Side-chain edits in a nanobody against a bacterial carboxymuconolactone decarboxylase protein

The target, a carboxymuconolactone decarboxylase protein: MNAERYERGARMLAAVDGVAGLEVVETLAKSFPDFARYVVEFPFGDIYTREGLGLRERELATVAALCALGNALSQLRVHVHAALHVGCKPGEVVEVVMQMAVYAGFPAALNGLSVVREVFAETGIQLPLD

The starting nanobody (VHH): QLQLVETGGGLVKPGGSLRLSCVVSGFTVSPRLMAWVRQAPGKELEWVSSIFADFGFIFYEDSVKGRFTISTDNAKNTLYLQMSSLKPEDTAVYYCARTDLPRSYIKYWGQGTQVTVSS

Here is the predicted structure of the unmutated complex.
């Protein structure tokens, strides 16, 4: 076991997803402790710690990927919060999700915008931004 | 060598206050999840409070909210628990711990300090 890998991941998870991220992993660990460890160690400990891309860009890319998947809306919600937490502007998040209409179709983009609306309401960001 | 040393326990009357200290050596407190846990006689270990100081995240067990305050002094590499409005139910050995998650997976813990709340 590489304790350094886990600790690196936990700090990155806190930096990216904040309190909400830590709570999600703790809940997961109650039922699936090994998988919760994998979630901390690999995405956050190994991938997100790489120097080649900053956290803002990583979260925008993640929002795009989860929106385009179309069946990952609960994870999209987590990562819309994370994008705002790492300093993405609300407008950047909206633009990324709207762009998915081009690549994943309007149903995926509309479902993504619904998630954005809900998260923005929870965080006090008023719509429309225009 | 990793070491967590708790001090500040003692006997106090109901309604009283105590401040527990935990001096840590061998690792830095602020980038870690740190916790206070306690064990009453004949009972299981109970999580009390956690802090992730670098991020300003603080967590409390419901029964201690408003009465206990967790904090760190990073210059002294020390974790604190300020306890007030103490009740007989708070009687326990209190341990300073480093954890993997806010409420779970204790990696290291100290020898503990006894807190006794009685008339």
């Amino acid at each position: 076991m590489n304790a350094e890998r886990y600790e690196r991941g936990a700090r990155m998870l806190a930096a990216v997803d904040g309190v909400a991220g830590l709570e999600v992993v703790e809940t997961l660990a109650k039922s699936f402790p090994d998988f919760a460890r994998y979630v901390v160690e690999f995405p956050f400990g190994d991938i997100y710690t790489r120097e080649g891309l900053g956290l803002r860009e990583r979260e925008l890319a993640t929002v795009a990927a989860l929106c385009a998947l179309g069946n990952a809306l609960s994870q999209l919600r987590v990562h819309v919060h994370a994008a705002l937490h790492v300093g993405c502007k609300p407008g950047e998040v909206v633009e990324v999700v709207m762009q998915m209409a081009v690549y994943a179709g309007f149903p995926a983009a509309l479902n993504g915008l619904s998630v954005v609306r809900e998260v923005f309401a929870e965080t006090g960001i008023q719509l429309p931004l225009d | 060598q990793l070491q967590l040393v708790e001090t500040g326990g003692g006997l106090v009357k109901p309604g009283g206050s105590l401040r527990l200290s935990c001096v840590v050596s061998g690792f830095t407190v602020s980038p870690r999840l740190m916790a206070w846990v306690r064990q009453a006689p004949g009972k299981e270990l109970e999580w009390v409070s956690s802090i992730f100081a670098d991020f300003g995240f603080i967590f409390y067990e419901d029964s201690v909210k408003g009465r206990f305050t967790i904090s760190t002094d990073n210059a002294k590499n020390t974790l604190y628990l300020q306890m007030s409005s103490l009740k007989p139910e708070d009687t326990a050995v209190y341990y300073c711990a480093r954890t993997d998650l806010p409420r779970s997976y204790i990696k290291y813990w100290g020898q503990g300090t006894q807190v006794t709340v009685s008339s």

The site was an almost entirely helical surface of the target, formed by residues between Ala3 and Pro33 together with His85. It combined nonpolar residues, such as Ala14, Ala15, Val19 and Leu22, with the charged Glu7, Arg11, Glu23 and Glu26. Numbering runs sequentially along each chain and follows no antibody scheme.

All structures and outcomes here are a model's predictions, plausible but not verified by experiment. Each edit was made on the current lead, meaning the best design up to that point, and compared with it.

The first trial, K107L, replaced a CDR3 lysine that only grazed the target's Ala3. Predicted affinity was lower, and the starting design remained the current lead. The variant could not be placed reliably on the target. So faint a contact hardly explains the loss, though a positive charge may be useful near the target's Glu7.

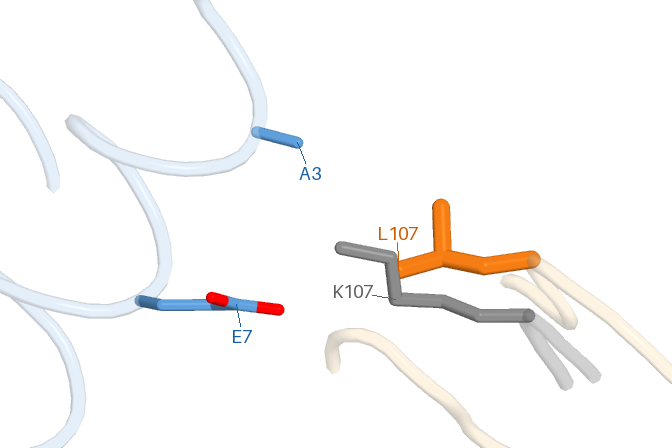
K107L near target Ala3 and Glu7, with the old side chain in gray, the new one in orange and target residues in blue. Each close-up shows one of several predicted models, with close polar atoms joined by dashes; some don't hold up in repeat predictions, and the text doesn't count them.

F52Y added a hydroxyl to a CDR2 ring that rested against the target's Arg11, Ala14 and Leu22. The edit was computed to be unfavorable, so Phe52 stayed. No dependable binding geometry emerged. Possibly the hydroxyl crowded this largely nonpolar spot, or gave up water without finding a hydrogen-bond partner.

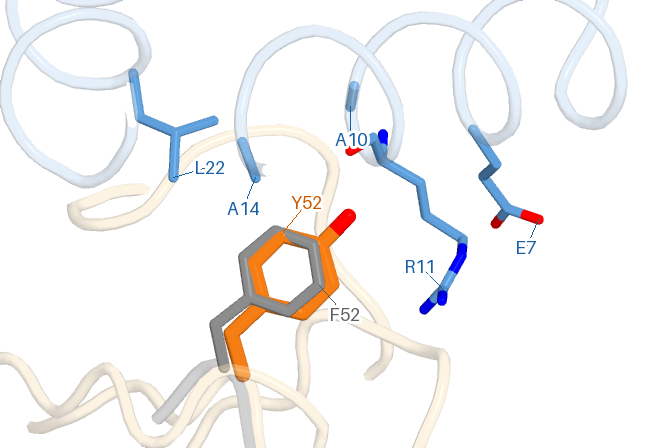
F52Y with target Glu7, Ala10, Arg11, Ala14 and Leu22.

In CDR3, P102H put histidine in place of a proline lying against the target's Glu26. This was predicted to impair binding severely and was dropped. The model gave no trustworthy complex, but a bulky polar ring may fit poorly here, and the loop also lost proline's restraint on its backbone.

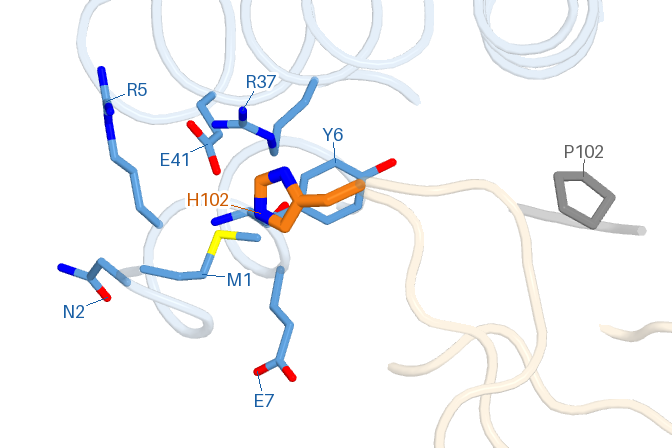
P102H overlaid on the earlier design's pose, with target residues including Tyr6, Glu7 and Arg37.

F57Y added a hydroxyl to the CDR2 ring covering the target's Ala14, Gly18, Val19 and Leu22. Predicted affinity was higher, and the variant became the current lead. Tyr57 kept that packing and formed hydrogen bonds to the target's His85 and the backbone of its Ala14, while the binder's Pro102 gained contact with target Leu22. The same substitution had fared differently at binder position 52, which suggests that an added hydroxyl pays off when polar partners are within reach.

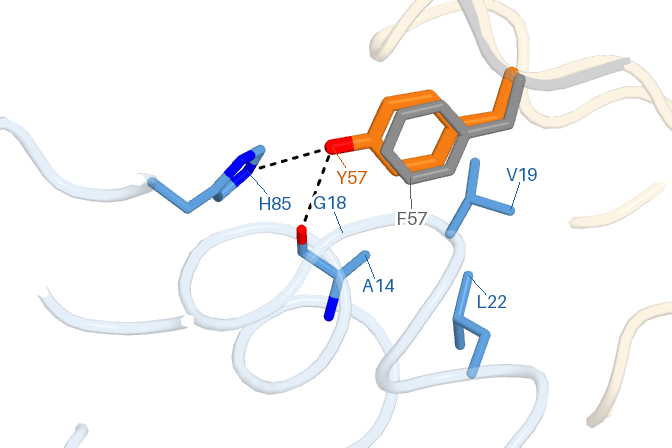
F57Y with target Ala14, Gly18, Val19, Leu22 and His85.

S104H enlarged a CDR3 serine that hydrogen-bonded to the target's Glu26 through both backbone and side chain. The predicted effect was negative, and serine was retained. His104 still hydrogen-bonded to that glutamate and also leaned against it, but the backbone bond was gone. A small residue probably lets the main chain approach the carboxylate more closely.

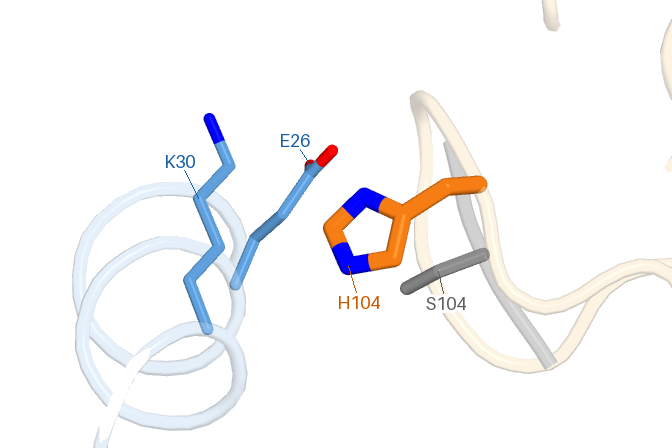
S104H beside target Glu26 and Lys30.

L101V shortened a CDR3 leucine that, in the current lead, touched the target's Glu26. Predicted affinity fell sharply, so Leu101 stayed. The variant's placement was too uncertain to read contacts from. Valine is also hydrophobic, but it reaches less far and branches next to the backbone, and either difference could have disturbed the loop's fit.

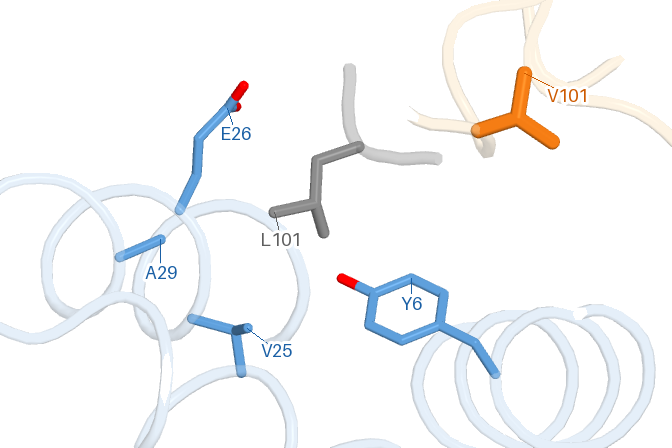
L101V overlaid on the earlier design's pose, with target Tyr6, Val25, Glu26 and Ala29.

In CDR1, P31E replaced a proline whose backbone hydrogen-bonded to the target's Arg11. The edit was computed to be favorable and joined F57Y in the current lead. Glu31 made the same backbone bond, with no salt bridge of its own. Elsewhere, the binder's Lys107 gained a salt bridge to target Glu7, although binder Asp100 also came near that like charge. The binder's Arg32 and Phe52 lost their packing against target Glu7 and Leu22, respectively. These mixed changes offer no clear explanation, but removing proline may have let CDR1 settle differently.

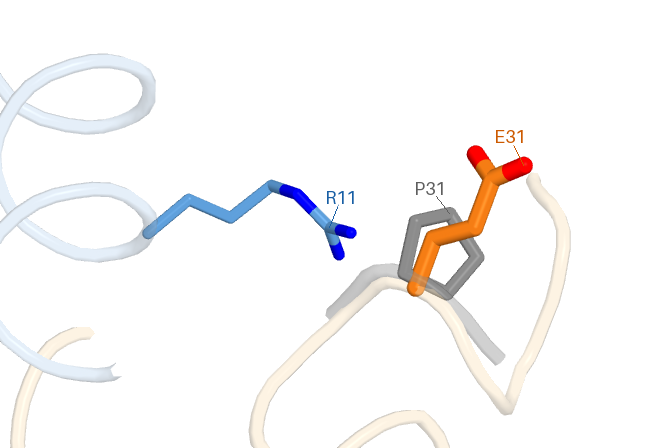
P31E beside target Arg11.

F55D put a carboxylate where a CDR2 ring had lain across the target's Arg11, Ala14 and Ala15. The predicted effect was strongly negative, and the edit was discarded. No reliable bound arrangement was found. Aspartate might look like a good partner for an arginine, but the ring was probably covering the alanines and the arginine's hydrocarbon stem, a job that a short, charged group does poorly.

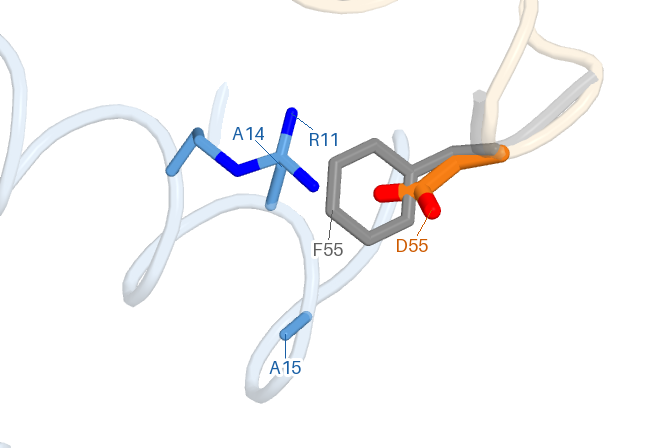
F55D overlaid on the earlier design's pose, with target Arg11, Ala14 and Ala15.

I58T changed a CDR2 isoleucine that had no consistent contact with the target. It was predicted to improve binding, making P31E/F57Y/I58T the current lead. Thr58 had no consistent contact either, but the binder's Arg32 regained its packing against target Glu7, and binder Asp100 gained a backbone hydrogen bond to target Tyr6. The benefit was presumably indirect, perhaps through the positioning of the neighboring binder rings, Tyr57 and Phe59.

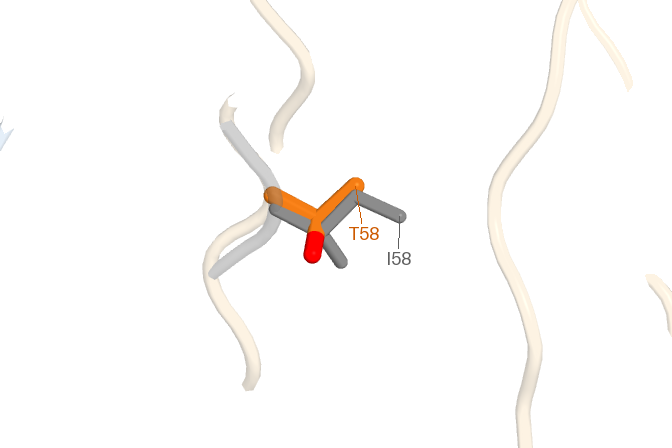
I58T, with no target residue close enough to be drawn.

F55I exchanged the ring over the target's Arg11, Ala14 and Ala15 for a branched aliphatic side chain. Predicted affinity was much lower, and Phe55 was kept. The model could not settle on a complex. Taken with F55D, this suggests that hydrophobicity alone is not enough, and that this part of the helix suits the reach and flat face of an aromatic ring.

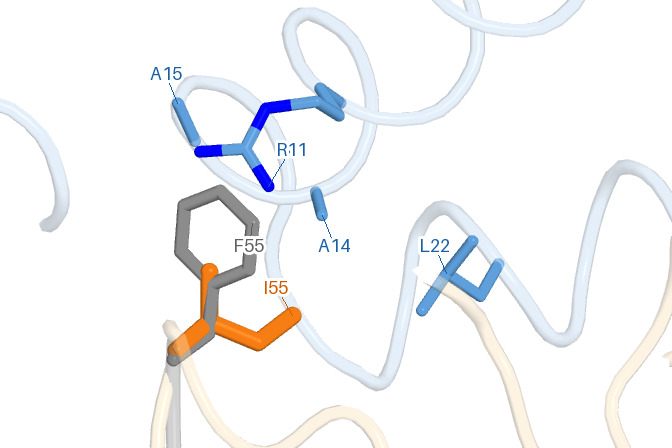
F55I overlaid on the earlier design's pose, with target Arg11, Ala14, Ala15 and Leu22.

P102G removed the CDR3 proline ring, which by now touched both Leu22 and Glu26 of the target. The edit was computed to be highly unfavorable and was not kept. There was no credible bound structure to inspect. Glycine offers no side chain for packing and allows many more loop conformations, both of which probably counted against it.

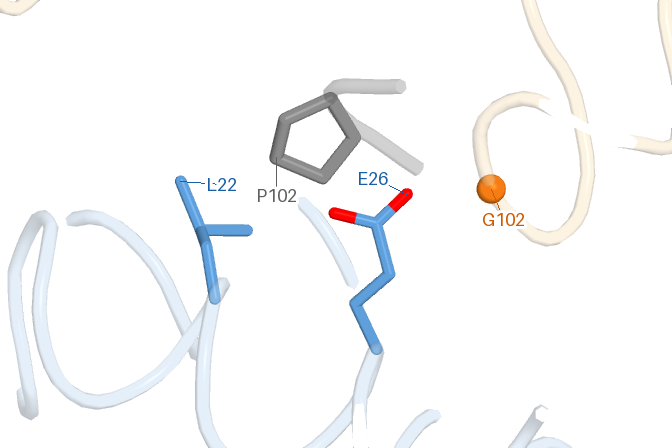
P102G overlaid on the earlier design's pose, with target Leu22 and Glu26.

E31W placed a large aromatic residue in CDR1, where glutamate had only a backbone hydrogen bond to the target's Arg11. Predicted affinity was about the same, so Glu31 stayed. Trp31 kept the bond and lay against target Glu7 and Arg11. The binder's Phe52 picked up target Ala10, and binder Asp100 was no longer close to target Glu7. That such different side chains did equally well suggests the earlier gain came more from losing proline than from adding a charge.

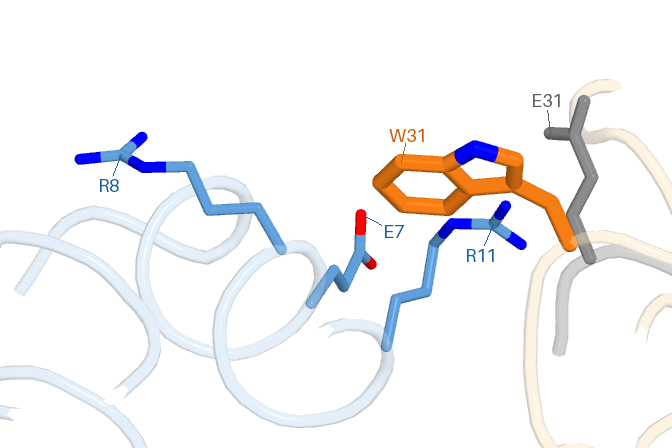
E31W with target Glu7, Arg8 and Arg11.

D54W replaced a CDR2 aspartate that formed a salt bridge with the target's Arg11. This was predicted to impair binding greatly, and the current lead stood. Trp54 found no lasting contact. The binder's Phe55 lost its packing against target Arg11, while binder Arg32 came close to that like charge and stopped packing against target Glu7. The backbone bond from binder Asp100 to target Tyr6 also disappeared. The aspartate likely helped hold the target's arginine in place and offset its charge.

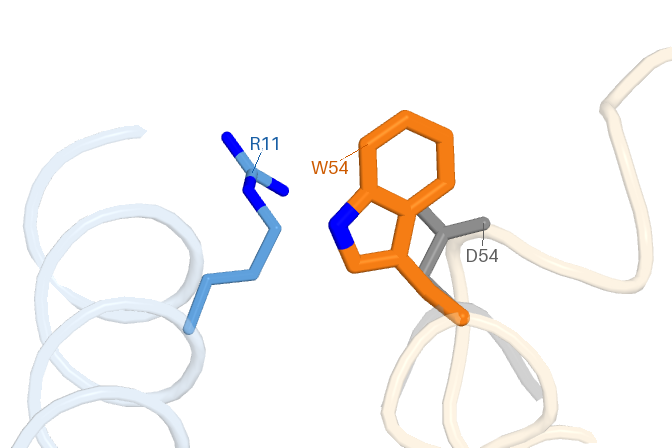
D54W beside target Arg11.

P102V put a small branched residue in place of the proline touching the target's Leu22 and Glu26. The predicted effect was roughly neutral, and proline was retained. Val102 made a backbone hydrogen bond to target Glu26, but that glutamate lost its salt bridge with binder Arg103 and its bond to the backbone of binder Ser104. The binder's Leu101 also lost contact with target Val25. Unlike histidine and glycine, valine is both compact and conformationally restricted, which may be why it could stand in for proline.

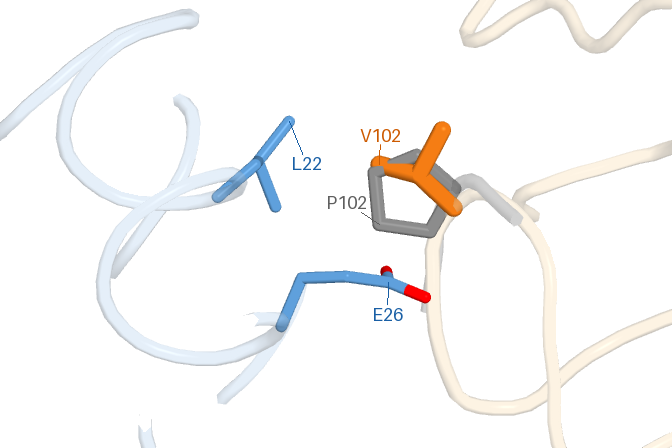
P102V with target Leu22 and Glu26.

Y105R changed a CDR3 tyrosine that rested on the target's Ala29 and hydrogen-bonded to its backbone. Computed affinity hardly moved, leaving Tyr105 in the current lead. Arg105 kept the hydrogen bond without the packing, so a long side chain able to donate that bond may matter more here than the ring does.

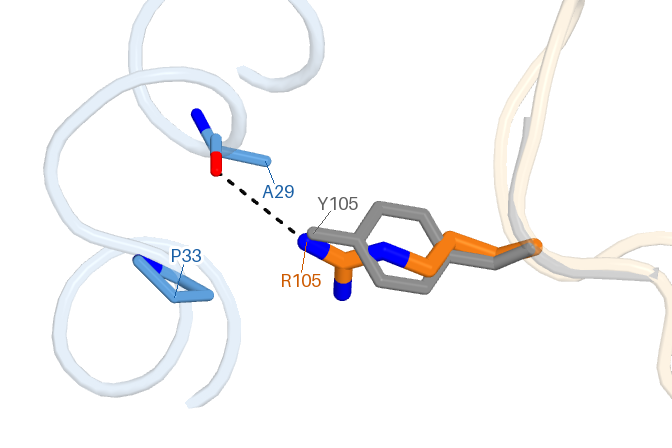
Y105R with target Ala29 and Pro33.

F59N swapped the CDR2 phenylalanine against the target's Val19 for a small amide. The edit was computed to be very unfavorable and was set aside. The variant had no well-defined position on the target. A valine side chain cannot form hydrogen bonds, so asparagine probably gave up a hydrophobic contact and got little in return.

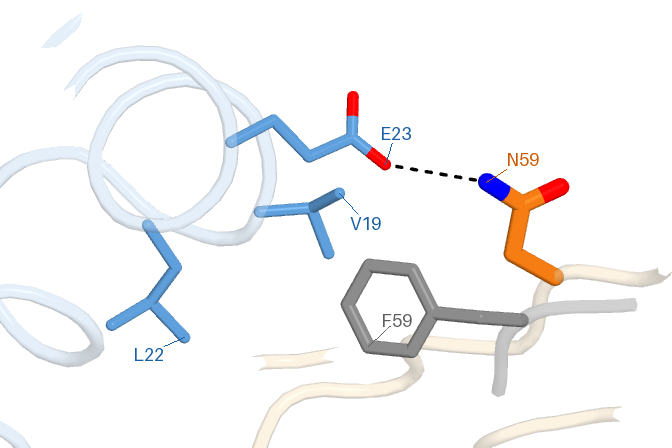
F59N with target Val19, Leu22 and Glu23.

F59H replaced the same phenylalanine on the target's Val19 with an imidazole ring. Predicted affinity was far lower, and Phe59 remained. Here too the bound geometry was uncertain. Histidine is flat and aromatic but smaller and more polar, so both edits at this position point to a need for a sizable nonpolar surface.

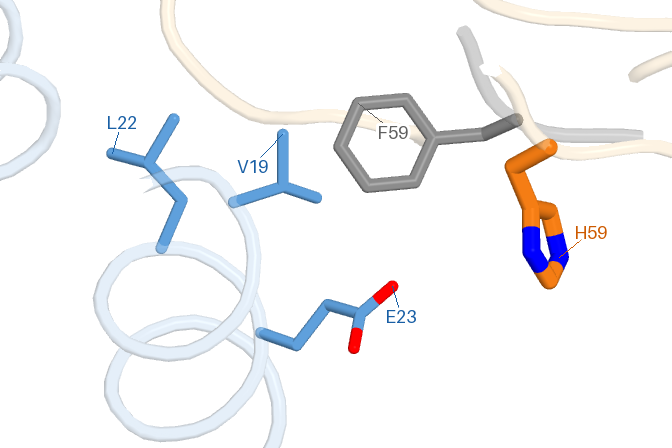
F59H with target Val19, Leu22 and Glu23.

R103D reversed the charge of a CDR3 arginine that formed salt bridges with the target's Glu23 and Glu26, and also met the latter through packing and a backbone hydrogen bond. The predicted effect was large and negative, so Arg103 was kept. No convincing complex was obtained. Most likely, an aspartate facing these glutamates turned attraction into repulsion, besides lacking arginine's reach.

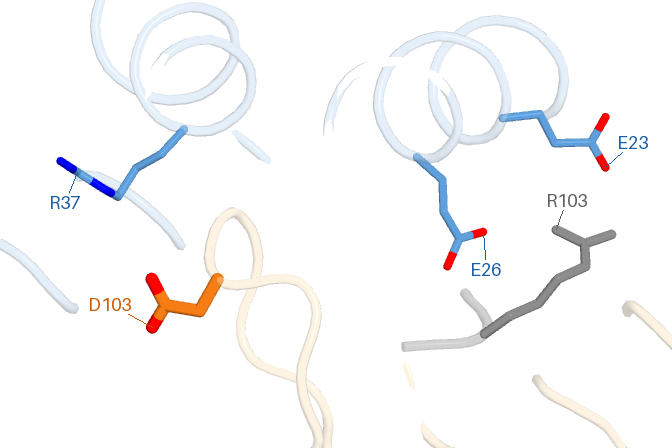
R103D overlaid on the earlier design's pose, with target Glu23, Glu26 and Arg37.

The best design overall was P31E/F57Y/I58T, with a confidently modelled interface and a predicted affinity far higher than that of the starting nanobody.

Its sequence: QLQLVETGGGLVKPGGSLRLSCVVSGFTVSERLMAWVRQAPGKELEWVSSIFADFGYTFYEDSVKGRFTISTDNAKNTLYLQMSSLKPEDTAVYYCARTDLPRSYIKYWGQGTQVTVSS

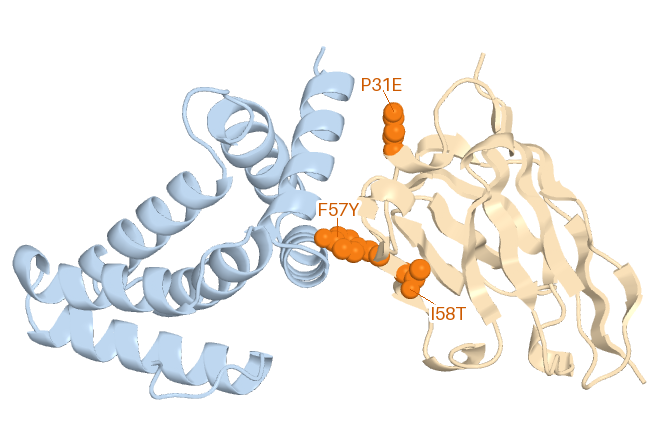
The whole final complex, with the target in pale blue, the binder in pale orange and the side chains that differ from the start as orange spheres.

Against this target, the predictions favor an aromatic CDR2 face over the nonpolar patch formed by the target's Ala14, Ala15, Val19 and Leu22. That means phenylalanine at binder positions 52, 55 and 59, and tyrosine at 57, where the hydroxyl has polar partners. Around the patch they favor complementary charges: binder Asp54 for target Arg11, binder Arg103 for target Glu23 and Glu26, and binder Lys107 for target Glu7. The binder's Arg32 and Arg98 also paired with target Glu7, though neither was varied.

In CDR3, the predicted fit around the target's Glu26 is best served by leucine at 101, a compact proline or valine at 102 and serine at 104. There is more latitude at binder position 31, where glutamate and tryptophan were comparable, and at 105, which accepted tyrosine or arginine. Threonine is preferred to isoleucine at 58 despite making no steady contact. The predictions argue against proline at 31, a hydroxyl on the ring at 52, shrinking the nonpolar side chains at 55, 59 or 101, glycine or histidine at 102, histidine at 104, and giving up the charges at 54, 103 or 107.